# Mutating a minibinder against the ribonuclease P protein

Our target is the protein component of ribonuclease P from Pseudomonadota, part of the enzyme that trims the 5′ ends of transfer RNA precursors. The site we are looking at is an arginine-rich helical stretch of its surface.

Here is the target: MSVSHTEGAGNNGELRPAGISIGRLRKRPEFQRVAKGRRYHAPGFTVQCAPRDDNETLARFGLTITRKVGTAVERNRIRRRLRAVLATSSDIPSKPGHDYVLVARREALYLPFPELIRDMQTAISGVGGKSRRKTPDKNPE

And here is our starting binder, 82 residues long: QQQYEKAEEAYSEEYYNMLRAEFWRYMKEHDYGLSREQQNQLLEKFLSAVEADGEPLSKEDAEDFIQDVAEDFIDELKKQQQ

Computed backbone of the complex, before any changes:
Amino acid sequence: MSVSHTEGAGNNGELRPAGISIGRLRKRPEFQRVAKGRRYHAPGFTVQCAPRDDNETLARFGLTITRKVGTAVERNRIRRRLRAVLATSSDIPSKPGHDYVLVARREALYLPFPELIRDMQTAISGVGGKSRRKTPDKNPE
Amino acid sequence: QQQYEKAEEAYSEEYYNMLRAEFWRYMKEHDYGLSREQQNQLLEKFLSAVEADGEPLSKEDAEDFIQDVAEDFIDELKKQQQ
């Protein structure tokens, strides 16, 4: 069996709906790196965010759906819904050269689709604009 | 209409062949310590999950769904051993 150029998740770039210029995270180390980054909590998912160390400006999005969220069929339906949210959104307020992971909750299965879109846009904007690190020393020398 | 049904059947054979190929590629890359009989049971659960999902599964999305089904299957096996 040939796996000579199949990246991690086996993505082969089959026919896809046109119009969305965002990348996908595919490899476990990429997810692990983003998981250490900044977070923003929304009702149906938590957004994690981290900058990349490469020359590309394209924002990339990954999905994580753990087993406790539901059955395999339910998790796959959540995955399809969140991918549709990403594909349908024309103005995602992402930062160039950043990776994002949506960590789904069971609510993503049944929250109204327009609400998921709004929540995703809000979370992407918020995770990029907030800092959770300890306040630096305020006494410049 | 009969021609549509024959075309759908031929497409279904290619579709199932693709699903089986993606499943065995996944199993080659991920060792869960399953016997051959358990792997065949897992394949049947995967195919049943695809039917229950109700949407055609693309090759690029197959690995994630196979992983979901496999992890559930492993969890079920562990519960039966407790």

Every structure and outcome we discuss is computed, and none rests on a binding measurement.

At the outset, the binder presents its second and third helices and the loop between them. Its D53 meets target N76 and R80, its F65 lies against target A72, V73 and N76, and acidic residues along helix 3 pair with target R67, R75, R79 and R83. Mutations are always in the binder, and we compare each mutant with the current lead, initially this starting design.

## K6N, D61E and E71G

Together, K6N, D61E and E71G are predicted to destabilize the complex greatly. Position 6, in helix 1, has no lasting target contact either way. In helix 3, the longer E61 trades a salt bridge with target R83 for one with R80, while G71 gives up the bridge to target R67. The binder also shifts. Glycine may loosen the helix, but we cannot separate these effects.

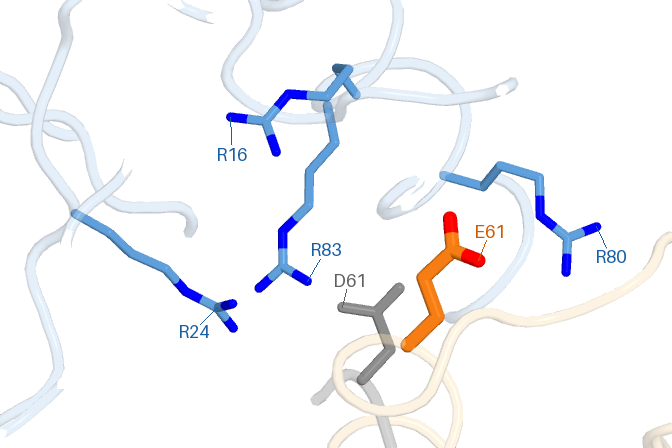
D61E near target R24, R80 and R83, with the old side chain gray, the new one orange and target residues blue. In every panel, a dashed line is a polar contact in that particular model; the text follows the consensus of the predictions, so the two can differ.

## A52M

The calculation strongly disfavors A52M. The original alanine, in helix 2, hydrogen-bonds through its backbone to target R77. With methionine, the binder can no longer be placed reliably. Methionine has the same backbone atoms to offer, so the contacts don't explain the loss.

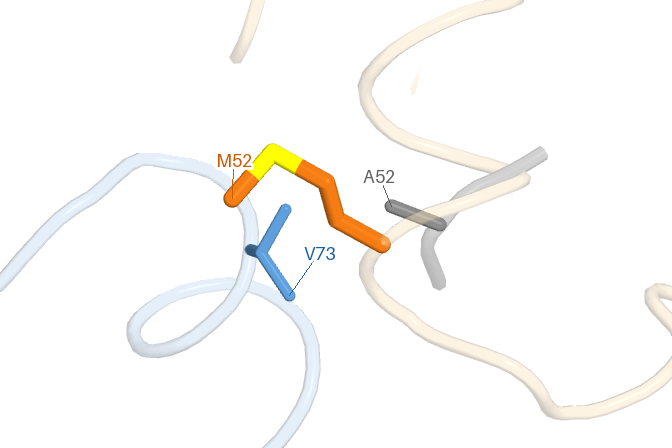
A52M beside target V73.

## D53G

Next comes D53G, which is predicted to destabilize the complex severely. This helix 2 aspartate makes a hydrogen bond to target N76 and a salt bridge to R80. Glycine has no side chain for either, and the binding mode becomes uncertain. We may have removed an anchor, or simply made the helix too flexible.

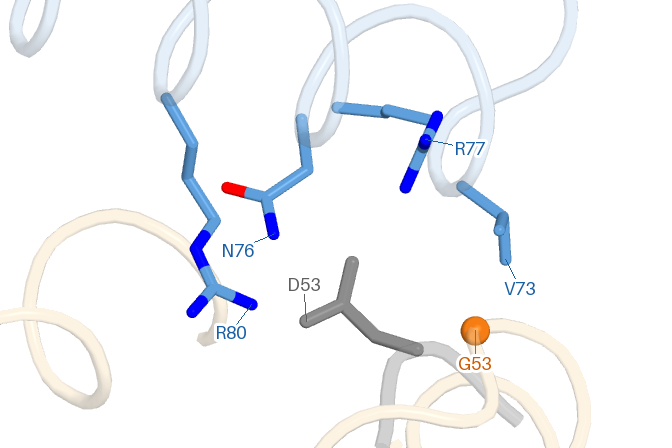
D53G with target V73, N76, R77 and R80.

## R25I and D75Q

The pair R25I and D75Q is disfavored by the calculation. Position 25, in helix 1, stays out of steady contact. In helix 3, D75 rests against target R67 in a salt bridge, whereas neutral glutamine only grazes it, and the binder moves. The lost charge pair is a plausible cause, though R25I could affect the fold.

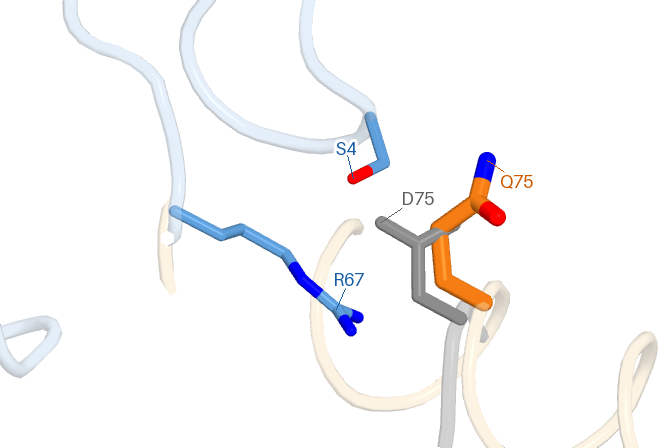
D75Q near target S4 and R67, with the old binder overlaid on the new pose.

## D53L

With D53L, the calculation predicts a large destabilization. Leucine is close to aspartate in shape and comfortable in a helix, but it cannot make the polar bonds to target N76 and R80, and no dependable pose emerges. Taken with glycine, this suggests that the carboxylate itself matters.

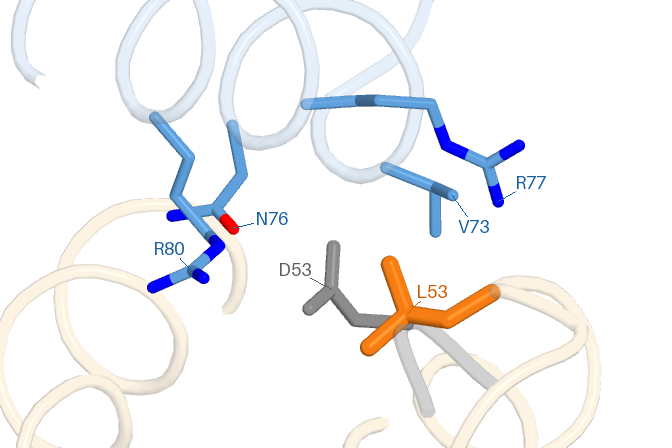
D53L among target V73, N76, R77 and R80.

## D53W and K59Y

Combining D53W with K59Y is heavily disfavored. K59, in helix 3, has no steady target partner, while tryptophan replaces the acid facing target N76 and R80 with a bulky ring. The placement becomes unreliable. The single mutants make position 53 our likelier suspect.

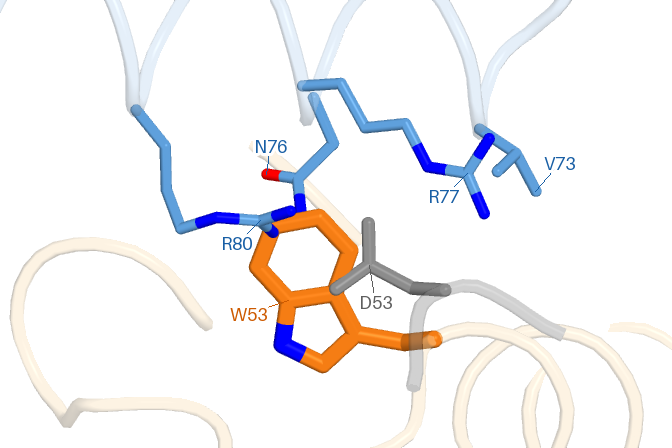
D53W overlaid on the earlier design's pose, with target V73, N76, R77 and R80.

## V69Y

V69Y is predicted to destabilize the complex substantially. This helix 3 valine just brushes target A72, and with tyrosine the docking is uncertain. Perhaps the ring crowds the target or disturbs the binder's own core; so light a contact cannot tell us which.

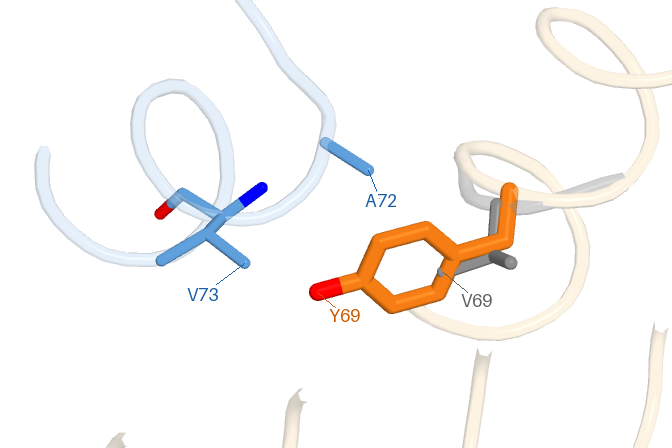
V69Y overlaid on the earlier design's pose, beside target A72 and V73.

## A49R, K59R and D61N

Now take A49R, K59R and D61N, which the calculation strongly disfavors. A49, in helix 2, lightly meets target V73, K59 has no regular partner, and D61 pairs with target R83. The mutant has no well-defined pose. Adding a positive charge and removing a negative one probably both suit this basic surface poorly, but neither is tested alone.

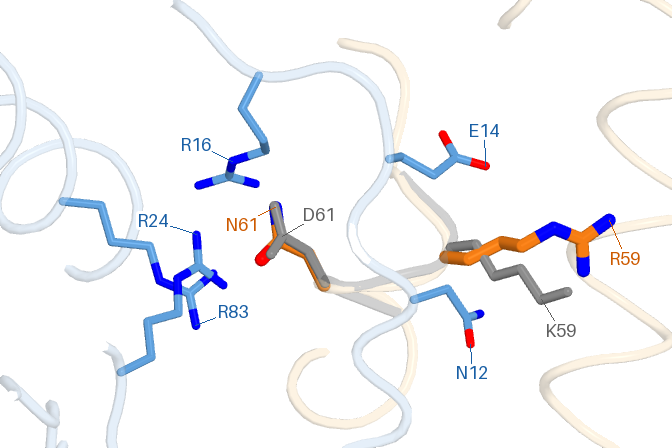
D61N and K59R overlaid on the earlier design's pose, near target R16, R24 and R83.

## A52K, L57M and D72E

A52K, L57M and D72E together are predicted to stabilize the complex, and all three pass into the current lead. K52 keeps the backbone hydrogen bond to target R77 and adds contact with V73. In the loop, M57 grazes target N76, where leucine had no steady contact. In helix 3, E72 keeps the hydrogen bond to target A72's backbone but loses the bridge to R75.

The added contacts may help, though we cannot credit any one mutation. Notice that a long side chain can fit at 52, so length alone seems not to explain A52M.

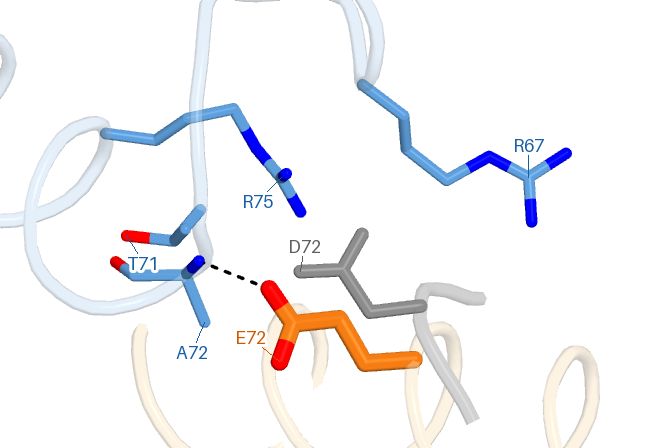
D72E with target R67, T71, A72 and R75.

## E60L and E72K

A large destabilization is predicted for E60L with E72K. In the current lead, helix 3's E60 lies against target R24 in a salt bridge, and E72 hydrogen-bonds to target A72's backbone. Leucine removes one negative charge and lysine reverses another, leaving the pose in doubt. Weaker attraction to the arginines is a reasonable inference.

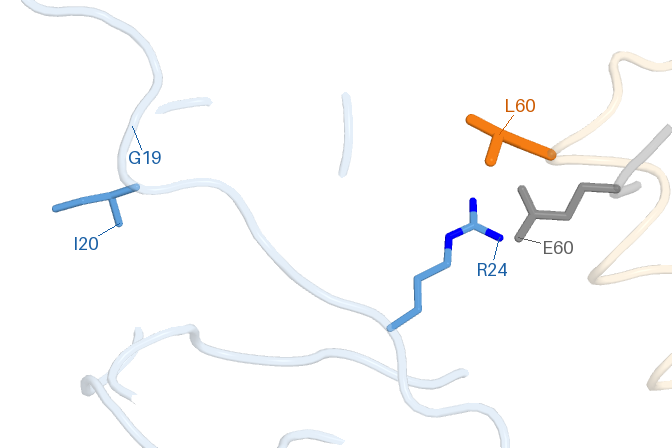
E60L near target G19, I20 and R24.

## E60K and D68E

The calculation also weighs heavily against E60K with D68E. Lysine puts like charge opposite target R24. D68, in helix 3, sits against target A72 and R75 and forms salt bridges with R75 and R79; glutamate keeps the charge but may overreach. No reliable arrangement is found, and either mutation could be responsible.

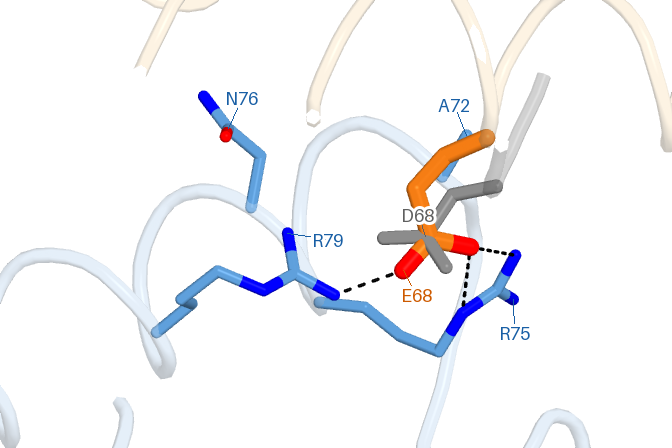
D68E with target A72, R75, N76 and R79.

## E8K and K52E

E8K with K52E is favored by the calculation, and the current lead takes both. Position 8, in helix 1, makes no lasting contact before or after. E52 still leans on target V73, though the backbone bond to R77 drops out. Notice that net charge is unchanged: the swap moves negative charge toward the basic site, which may explain the gain.

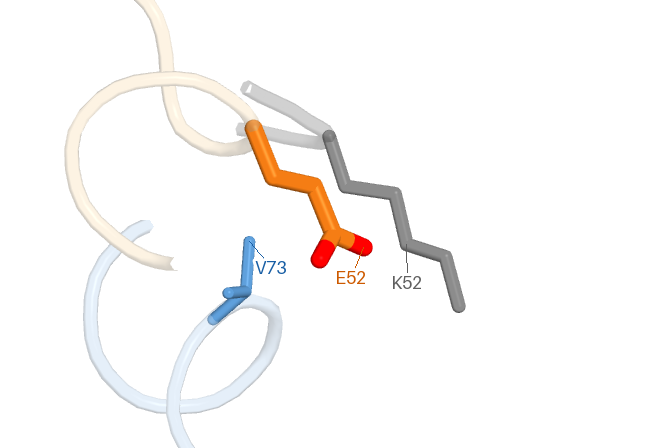
K52E beside target V73.

## A49T, E55D and D64L

The set A49T, E55D and D64L is predicted to destabilize the complex sharply. Before mutation, A49 brushes target V73, the loop's E55 rests on target R80, and helix 3's D64 rests on target R79. Afterward, the binder's position is unresolved. Threonine is a poor helix former, aspartate shortens the reach, and leucine removes a charge, so we have several candidate causes.

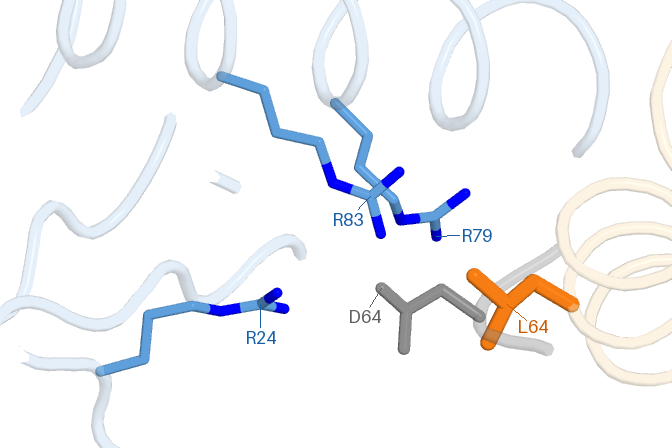
D64L with target R24, R79 and R83.

## A49L, E52D and D53K

A49L, E52D and D53K are strongly disfavored as a group. The first two alter side chains next to target V73, and the third puts a positive charge where aspartate bonds to target N76 and R80. The pose is no longer dependable. Repulsion from R80 would fit what we have seen at 53, though it is not isolated here.

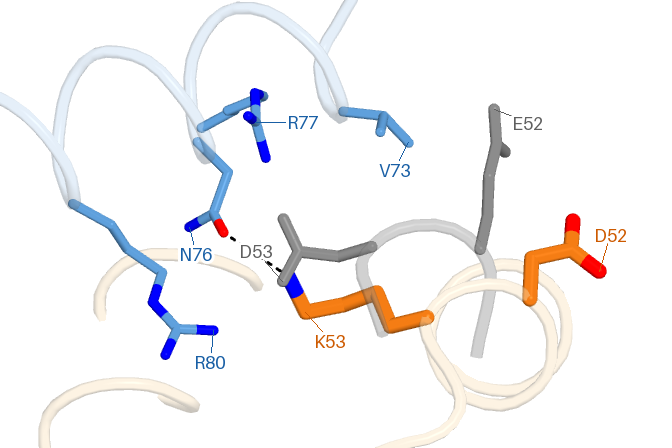
D53K and E52D with target V73, N76, R77 and R80.

## F65M, E72Q and D75S

For F65M, E72Q and D75S, all in helix 3, the prediction is a much less stable complex. We lose the aromatic ring covering target A72, V73 and N76, the charge beside target A72, and the acid paired with target R67. No clear docking remains. Both shape and charge change, so we cannot apportion the loss.

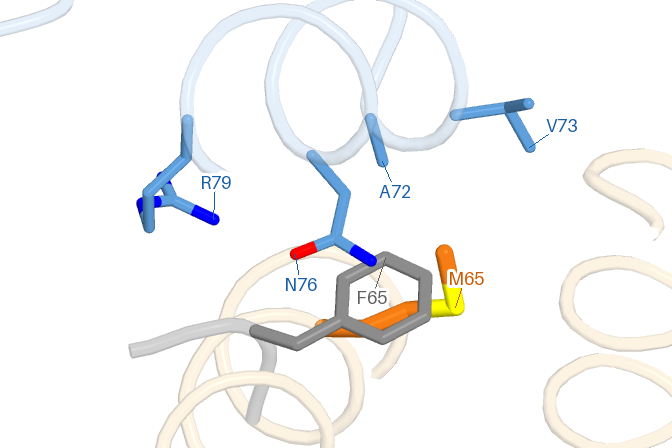
F65M with target A72, V73, N76 and R79.

## A49L

On its own, A49L is predicted to stabilize the complex, and it joins the current lead. Where alanine only skims target V73, leucine settles against it, plausibly a better hydrophobic match. The binder shifts as well: its D53 reaches target V73, its D64 forms a salt bridge with R24, and its E72 meets R67. Meanwhile, binder F65 leaves target V73, and binder D68 loses close packing with A72 and R75.

This suggests that the earlier triple mutant containing A49L suffers from E52D, D53K or both.

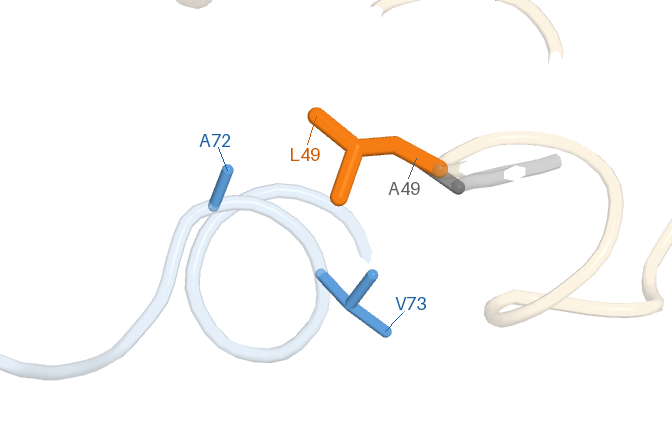
A49L beside target A72 and V73.

## E71L

E71L leaves the predicted stability essentially unchanged, so the current lead keeps glutamate. By now, this helix 3 residue only skims target R67, and the leucine mutant hydrogen-bonds to that arginine through its backbone. In this pose, the charge at 71 appears dispensable.

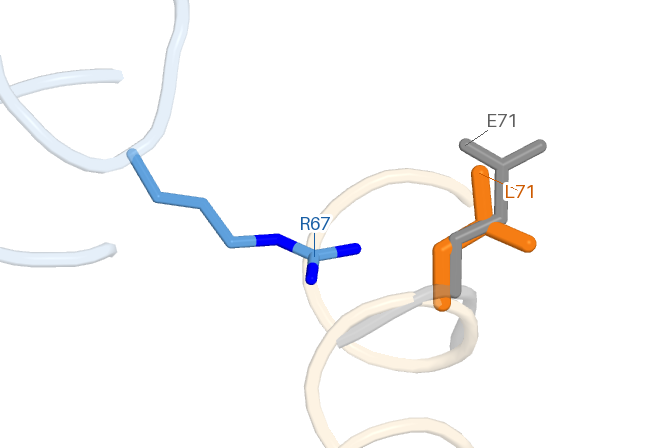
E71L beside target R67.

## D68M and V69W

D68M with V69W is strongly disfavored by the calculation. Methionine cannot make aspartate's salt bridges with target R75 and R79, and tryptophan adds bulk where valine grazes target A72. The binder has no trustworthy placement. Either could suffice, especially as tyrosine alone at 69 is also disfavored.

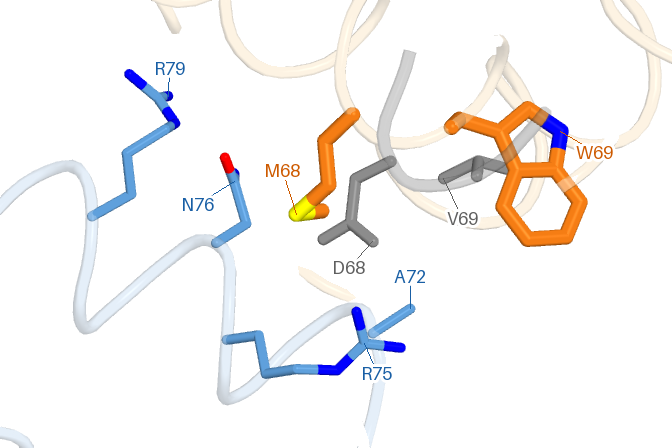
D68M and V69W with target A72, R75, N76 and R79.

## What the target asks of a binder

The best design carries E8K, A49L, A52E, L57M and D72E. It is predicted to form a much more stable complex than the starting binder, and its modelled interface is well defined.

Here is its sequence: QQQYEKAKEAYSEEYYNMLRAEFWRYMKEHDYGLSREQQNQLLEKFLSLVEEDGEPMSKEDAEDFIQDVAEEFIDELKKQQQ

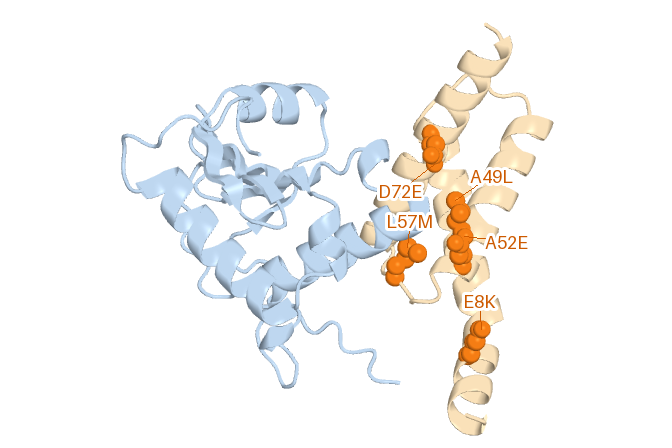
The final complex, with the target pale blue, the binder pale orange and side chains that differ from the start as orange spheres.

So what do the predictions favor? First, acidic side chains facing the arginines. The clearest case is binder D53, bonded to target N76 and R80, where every replacement tried is disfavored. Along helix 3, binder E60, D61 and D64 pair with target R24, and D64 also reaches R26. Binder D68 pairs with target R75 and R79, E72 with R75, and D75 with R67. Support for these acids comes from modelled contacts and combined mutations, so their individual worth is less certain.

Second, the predictions favor covering the site's small nonpolar patch. Binder L49 sits on target V73, helped by E52, while binder F65 covers target A72 and N76.

The calculations argue against replacing D53, putting methionine at 52, placing a large aromatic at 69 and, more tentatively, neutralizing or reversing the acids that hold salt bridges. Position 71 tolerates leucine. The favored binder offers well-placed carboxylates around a compact hydrophobic contact.